Substitutions at the interface of a helical minibinder

The starting design is an 81-residue, three-helix minibinder that rests mainly its first and third helices against the target, an N-terminal domain-containing protein. Every structure and binding effect described here is computed rather than measured.

Target sequence: MTNMEIVAHEAIVNNIYTKEQLENMIAAMQDLGLHTYGEWRKMGYQVRKGEKAKISTHLWKKSKKPEYEETENGKTKKNQRFYLCKAYLFTRDQVEKIEEKEKK

Starting design: QRRRPLADMSYDELLAEATETLRKINRTSDRRILRRYWRRLRRLFEAMMGNPRASSGDVAKARLWFSQFERFAAEDERAAQ

Predicted starting complex, target first:
């Protein structure tokens, strides 16, 4: 949720959506259409050659490996590890569907 | 050798320091060191939100990051019970 709020804020700052548009999209649980190169590829899209990210920001990312510490009550989870990572986001207008090759 | 005061740092310098402080938090389990780093991270976000040279958009973004930081801190406090 917080990452979505950060992306929504960046979309306003970068003139991608109005505040009203974003509020409506979030209330409707719509995809904002702002994703990293890798996220677009997972959805079957690629960023067109020569496109530059519309948004450069930092987003929270959780560590993959929580650590555990033994206590008098058994194992307890240590601090969850969090990062602010650079993220470069592309709009739907900057991507194209990856077409499957037909080969005979 | 004195550390540069946070009030003299730019918003981008503060953000870079905050990300580095997070890396240090992620590499240690010593409770006393962690408490110092958590306090420093709080001060860094506060300096970002109060930076007189930052745009209103940058300040708003720092508030969103800080809001999530506070949720992480609260979760850690409950887990330590």
């Amino acid at each position: 949720m917080t990452n979505m709020e950060i992306v929504a804020h960046e979309a306003i700052v970068n003139n991608i959506y109005t505040k009203e548009q974003l509020e409506n999209m979030i209330a409707a649980m719509q995809d904002l259409g702002l994703h990293t190169y890798g996220e677009w590829r997972k959805m079957g899209y690629q960023v067109r050659k020569g496109e530059k990210a519309k948004i450069s920001t930092h987003l929270w990312k959780k560590s993959k490996k929580p650590e555990y510490e033994e206590t008098e009550n058994g194992k307890t989870k240590k601090n969850q590890r969090f990062y602010l990572c650079k993220a470069y986001l592309f709009t739907r207008d900057q991507v194209e569907k990856i077409e499957e090759k037909e080969k005979k | 050798q004195r550390r540069r005061p946070l009030a003299d740092m730019s918003y981008d310098e503060l953000l870079a320091e905050a990300t580095e402080t997070l890396r240090k938090i992620n590499r240690t389990s010593d409770r006393r060191i962690l408490r110092r780093y958590w306090r420093r991270l709080r001060r860094l976000f506060e300096a970002m939100m109060g930076n007189p040279r930052a745009s209103s958009g940058d300040v708003a973004k720092a508030r969103l990051w800080f809001s999530q930081f506070e949720r992480f801190a609260a979760e850690d406090e409950r887990a330590a019970q």

At the center is target W60, surrounded by binder L22, F45, W65, Q68, F69 and F72. Binder W65 also reaches target I6 and L84 and hydrogen bonds to the backbone of H58. On one flank, binder K61 and L64 meet the target helix carrying I6, H9 and E10. On the other, binder N26 lies beside target R81, F82 and Y83. Each candidate makes substitutions in the best design so far and is compared with it.

The first candidate is G57->Q/Q68->L/D76->R, all in helix 3. The backbone of G57 hydrogen bonds to target H9, Q68 lies against target W60, and D76 meets target N79. The prediction flags a possible large loss of affinity. The variant cannot be placed reliably on the target, so there are no contacts to tell us which substitution matters.

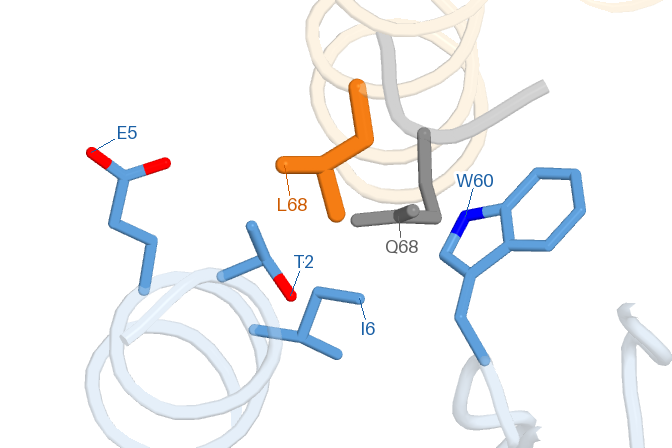
Binder Q68->L near target T2, E5, I6 and W60, with the old side chain gray, the new one orange and target residues blue. In every panel, a dashed line is a polar contact in that particular model; the discussion ignores those that don't recur across predictions.

L64->V/Q68->S/F72->M changes three residues along helix 3: L64 touches target I6 and H9, Q68 touches target W60, and F72 touches target W60 and F82. Once these are made, the binder is predicted to grip more loosely than the starting design. Its placement is uncertain, though three smaller side chains might cover this surface less fully.

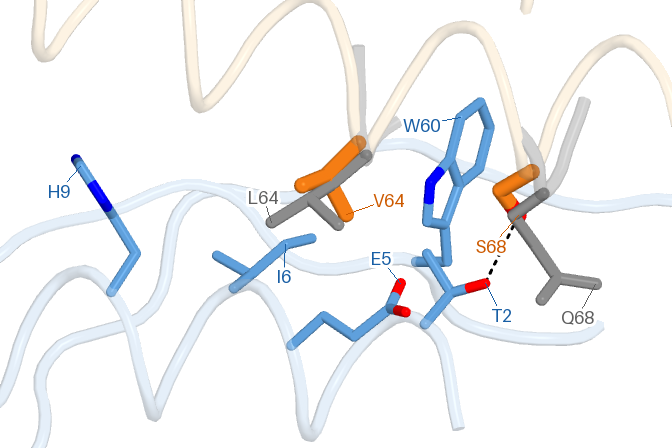
Binder L64->V/Q68->S with target T2, E5, I6, H9 and W60.

N26->I replaces a helix 1 asparagine that contacts target R81 and Y83, with hydrogen bonds to R81 and the F82 backbone. This is expected to weaken binding. No dependable pose emerges, but a branched hydrophobic side chain may sit poorly so close to polar backbone groups.

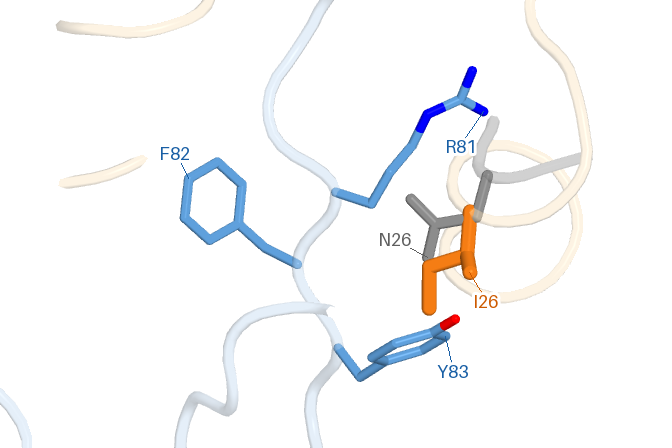
Binder N26->I, laid onto the earlier design's pose, with target R81, F82 and Y83.

N26->M puts a longer, flexible side chain in the same spot beside target R81, F82 and Y83. Here the calculation points to a possible large drop in affinity. The binding geometry is again unresolved; the tentative reading is that flexibility does not make nonpolar bulk acceptable here.

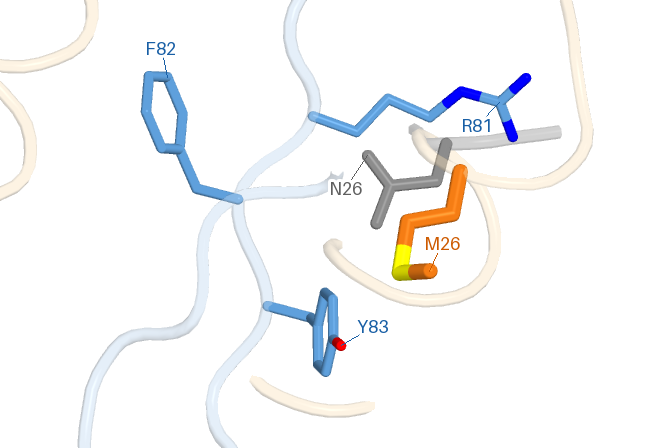
Binder N26->M with target R81, F82 and Y83.

T19->F enlarges a helix 1 residue that only grazes target H58 and L84. With it in place, the binder is predicted to hold the target much more loosely. The ring may be too big for the available space, although there is no trustworthy pose in which to check.

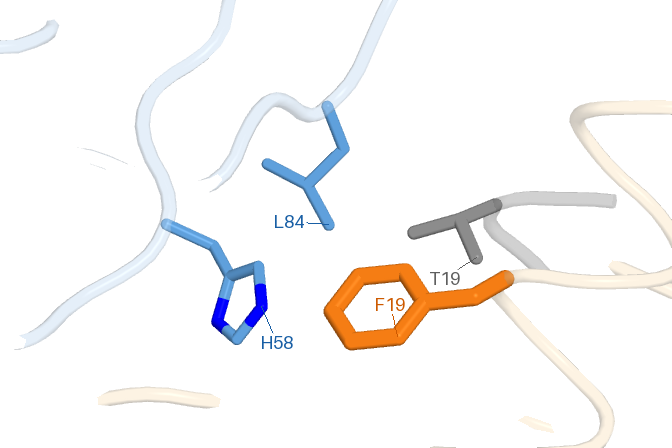
Binder T19->F with target H58 and L84.

N26->W/L64->N/W65->V alters both flanks and the center. N26 adjoins target R81 through Y83, L64 meets target I6 and H9, and W65 spans target I6, H58, W60 and L84. The combination is expected to weaken binding greatly, and it has no well-defined placement. Losing the broad indole of W65 is a plausible cost, but cannot be separated from the other substitutions.

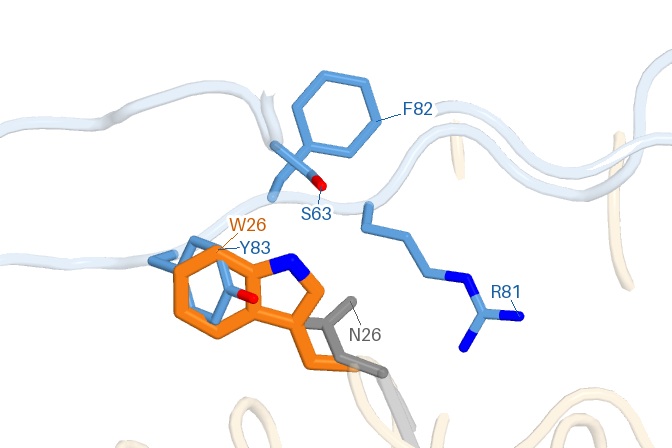
Binder N26->W, laid onto the earlier design's pose, with target S63, R81, F82 and Y83.

F72->I exchanges the helix 3 ring lying against target W60 and F82 for a branched aliphatic group. The prediction signals a possible loss of affinity. The new contacts cannot be read reliably, but those aromatic target residues may prefer another ring as their neighbor.

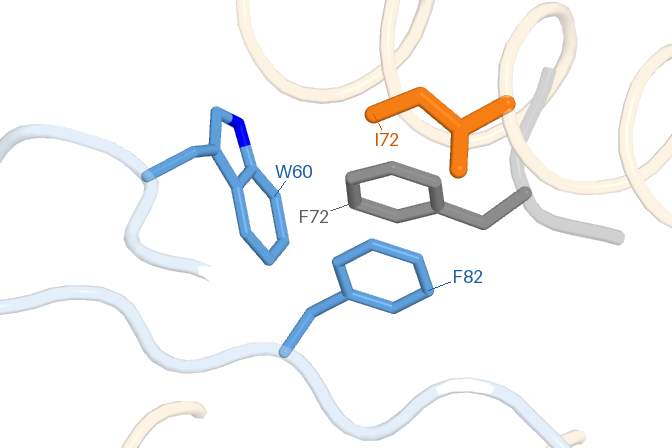
Binder F72->I, laid onto the earlier design's pose, with target W60 and F82.

L22->T puts a smaller, polar residue in helix 1, where leucine contacts target W60, F82, Y83 and L84. Once it is made, the binder is predicted to grip far more tightly, and this becomes the best design so far. T22 still touches target W60 and Y83 and adds a hydrogen bond to the L84 backbone. Binder R23 now reaches target Y83, and binder L34 takes over from N26 in resting against target R81. Threonine probably suits this target strand because it offers both a hydroxyl for the backbone and a methyl for the nearby rings.

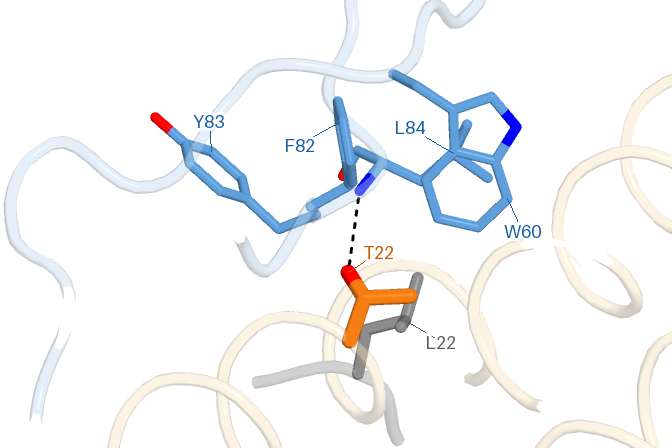
Binder L22->T with target W60, F82, Y83 and L84.

With T22 carried forward, the next candidate is N26->W alone. The asparagine now hydrogen bonds to target S63 and the F82 backbone and touches Y83. The substitution is expected to weaken binding. W26 leans on target S63 and R81 without those hydrogen bonds, suggesting that bulk is a poor trade in this polar site.

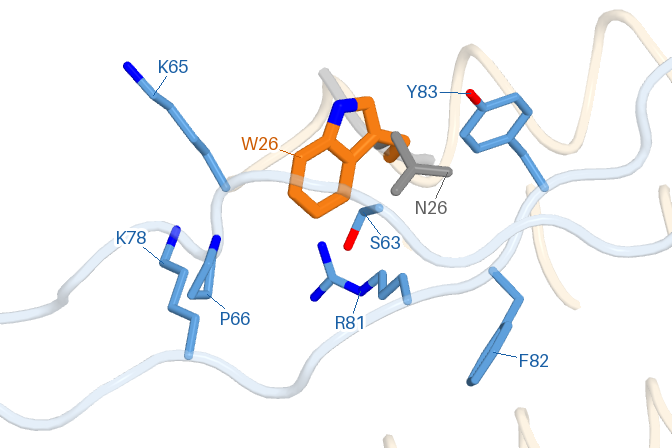
Binder N26->W with target S63, K65, P66, K78, R81, F82 and Y83.

R31->K/L34->V/F72->A involves helices 2 and 3. R31 forms a salt bridge with target E69 while lying near the like-charged R81, L34 touches target R81, and F72 meets target W60 and F82. A possible large affinity loss is flagged in the prediction. K31 keeps no steady contact, V34 and A72 scarcely reach the target, and binder R23 leaves target Y83. Binder W65 gains a backbone hydrogen bond to target W60, apparently too little to offset the shortened side chains.

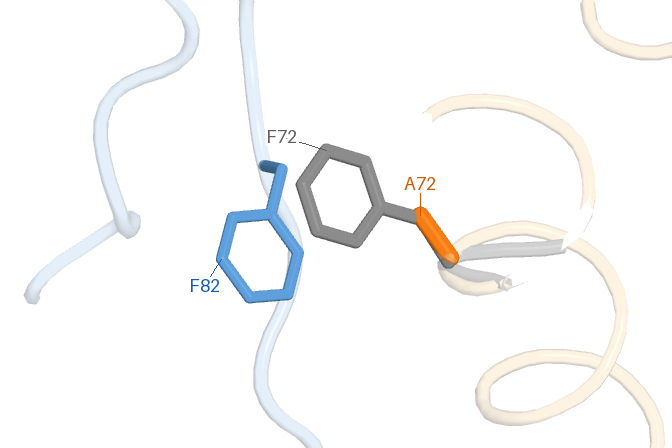
Binder F72->A beside target F82, with the old binder laid onto the new pose.

L64->I moves the branch point of a helix 3 side chain that rests on target E5, I6 and H9. With this change the modelled grip is tighter, and I64 joins T22 in the best design so far. Isoleucine keeps target E5 and I6, while binder K61 shifts its packing from target E10 to I6, retaining its salt bridge to E10. A better fit against the target helix is plausible, though these small differences do not clearly explain the gain.

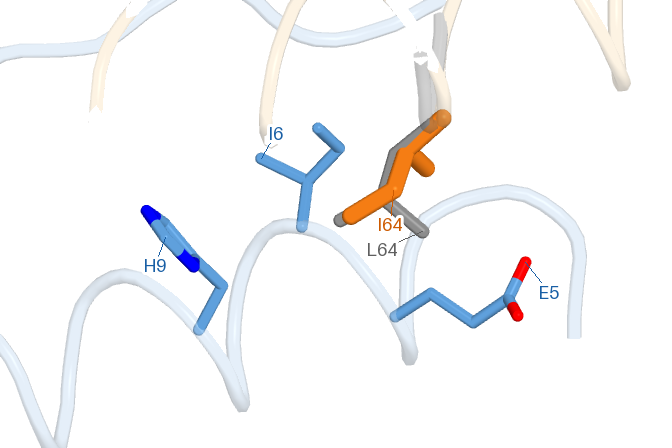
Binder L64->I with target E5, I6 and H9.

In S29->T/F72->M/E75->A, loop residue S29 just brushes target E67, F72 contacts target T2, W60 and F82, and E75 in helix 3 skims target N79. Together these are expected to weaken binding. T29 has no steady partner and A75 stays marginal. M72 keeps target W60 and F82, but it and binder Q68 trade packing with target T2 for M1, and binder A79 leaves target N79. Loss of the ring is a reasonable suspect, given the earlier isoleucine result.

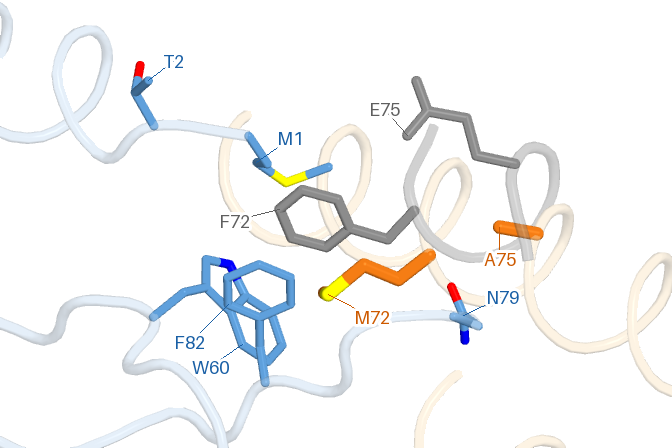
Binder F72->M/E75->A with target M1, T2, W60, N79 and F82.

S29->T by itself adds a methyl group to the loop serine near target E67. The prediction suggests affinity may be unchanged, and the substitution is not kept. T29 finds no lasting contact. Binder N26 loses its hydrogen bond to target S63 and binder Q68 its packing against target T2, seemingly at little cost.

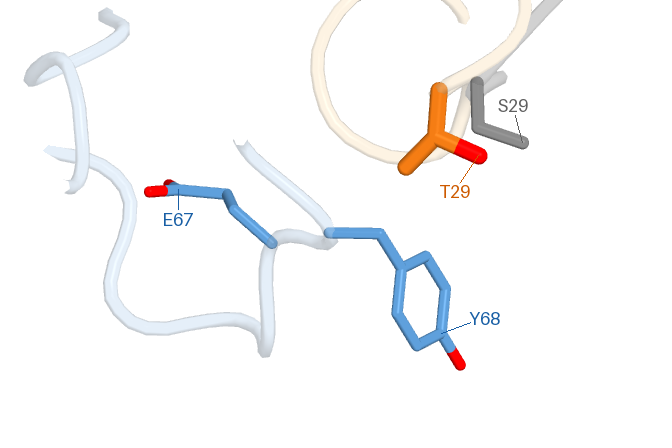
Binder S29->T with target E67 and Y68.

K61->Q/Q68->G/E75->Q returns to helix 3. K61 lies along target I6 and H9 and pairs with E10, Q68 touches and hydrogen bonds to target T2 and W60, and E75 hardly reaches target N79. Once these are made, the predicted grip is looser. Q61 hydrogen bonds to target H9, which binder A60 now also touches, but the salt bridge is gone. G68 retains little contact, Q75 has no steady partner, and binder W65 and F72 lose target W60 and T2, respectively. Both the lost charge pair and the thinner cover on W60 could contribute.

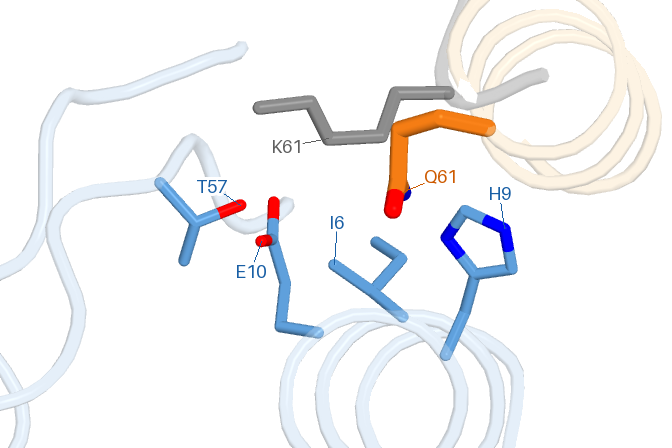
Binder K61->Q with target I6, H9, E10 and T57.

T28->Y/G57->L/Q68->W enlarges three residues. Loop residue T28 bonds through its backbone to target R81, G57 grazes target H9, and Q68 engages target T2 and W60. The set is expected to leave binding about as it is, and is not carried forward. Y28 preserves the backbone bond, L57 reaches target V13, and W68 keeps both partners but loses the hydrogen bond to W60. These positions seem to have room, though gains and losses may be cancelling.

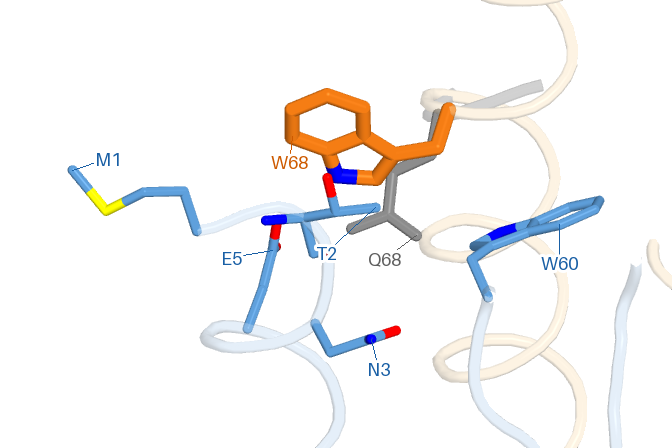
Binder Q68->W with target M1, T2, N3, E5 and W60.

T19->V swaps a hydroxyl for a methyl where helix 1 lightly touches target H58 and L84. The computed result is possibly neutral for affinity, so T19 stays. V19 sits more fully against target L84, and binder N26 picks up target Y83. Unlike phenylalanine, valine is close to threonine in size, which may be why it is tolerated.

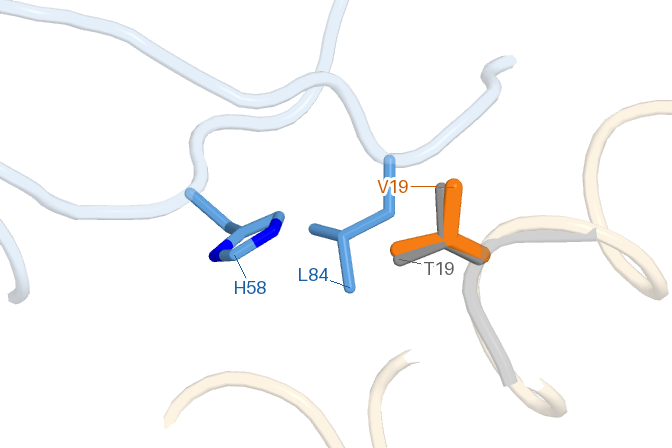
Binder T19->V with target H58 and L84.

N26->G/S29->T/E75->A removes the side chain that hydrogen bonds to target S63 and the F82 backbone, and changes two residues in marginal contact with target E67 and N79. With these made, the binder is predicted to grip more tightly, and all three enter the best design so far. The G26 backbone bonds to target S63 and K78. T29 settles against target P66 and Y68 and forms a backbone-to-backbone hydrogen bond with target E70. A75 has no steady contact, and binder Q68 loses its packing against target T2. Since S29->T alone changed little, glycine may let the loop approach differently, but its contribution is not isolated.

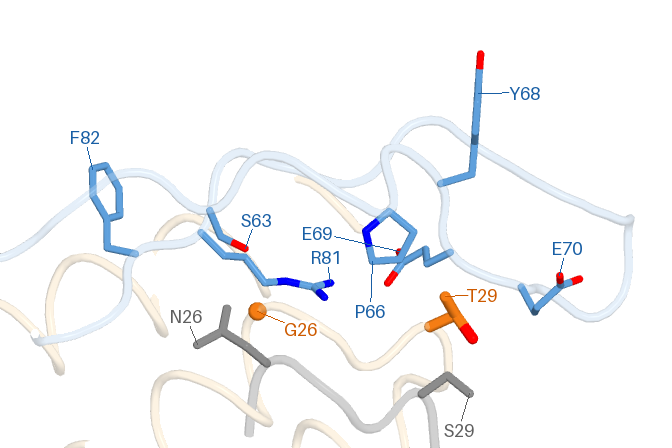
Binder N26->G/S29->T with target S63, P66, Y68, E69, E70, R81 and F82.

In L15->T/R71->N/D76->H, L15 of helix 1 touches target H58, while in helix 3 R71 brushes target E5 and D76 contacts target N79 and forms a salt bridge with R81. These substitutions are expected to weaken binding greatly. T15 keeps its partner, N71 has no steady one, and H76 only skims target N79, Q80 and R81. The pose shifts: binder F45 gains target L84, but R23 loses target Y83 and G26 loses its hydrogen bonds. The missing salt bridge may have helped hold the binder in register.

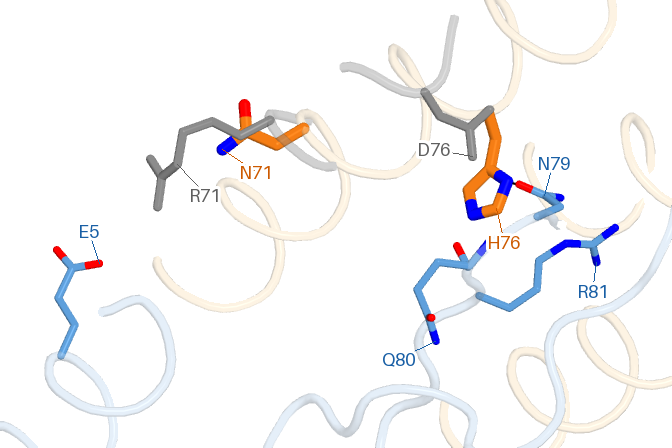
Binder D76->H/R71->N with target E5, N79, Q80 and R81.

T22->L/T29->S/I64->L restores three starting residues. T22 engages target W60, Y83 and the L84 backbone, T29 meets target P66, Y68 and E70, and I64 now covers target E5, I6 and H9. The prediction flags a possible large loss of affinity. L22 touches target W60 and L84 without the hydrogen bond, S29 merely grazes target R81, and L64 keeps only target E5. Binder R23 and G26 lose target Y83 and S63, respectively. A cost at position 22 would agree with the earlier single substitution, though all three may contribute.

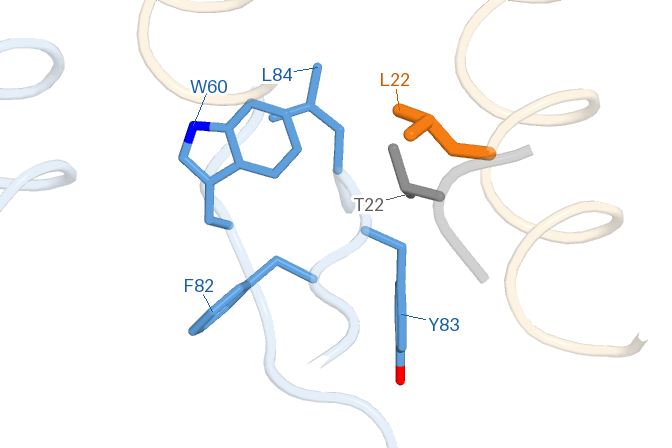
Binder T22->L with target W60, F82, Y83 and L84.

The best design overall carries L22->T/N26->G/S29->T/L64->I/E75->A. It is predicted to bind far better than the starting design, with a confidently modelled interface.

Final design: QRRRPLADMSYDELLAEATETTRKIGRTTDRRILRRYWRRLRRLFEAMMGNPRASSGDVAKARIWFSQFERFAAADERAAQ

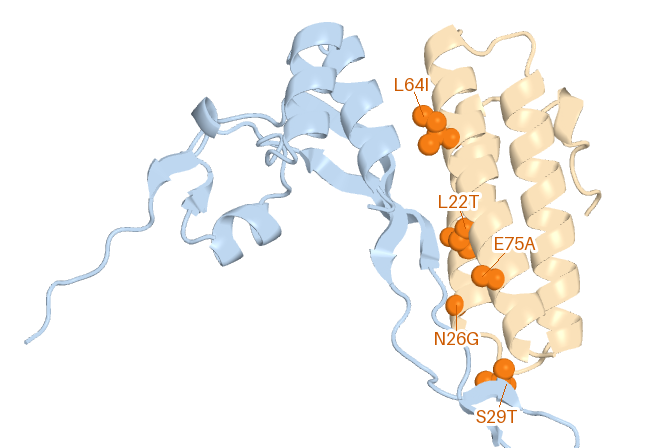
The whole final complex, with the target pale blue, the binder pale orange and side chains that differ from the start as orange spheres.

Against this target, the predictions favor an aromatic center with well-placed polar contacts around it. Binder F45, W65, F69 and F72 surround target W60, with the most direct evidence for keeping a ring at 72. The clearest single preference is threonine at binder position 22, bonding to the backbone of target L84. Along the target helix, they favor isoleucine at 64 and retain K61 opposite target E10. On the other flank, they favor G26 with T29, as tried alongside A75, and retain binder R31 and D76 opposite target E69 and R81. Support for these salt bridges comes only from combined substitutions.

The predictions disfavor hydrophobic bulk at binder position 26, a large ring at 19, nonaromatic replacements at 72, and combinations that remove the charge pairs or trim the side chains around target W60. Extra nonpolar contact does not necessarily improve predicted binding; in helix 1 and the loop after it, the favored residues are small ones that permit hydrogen bonds involving the backbone.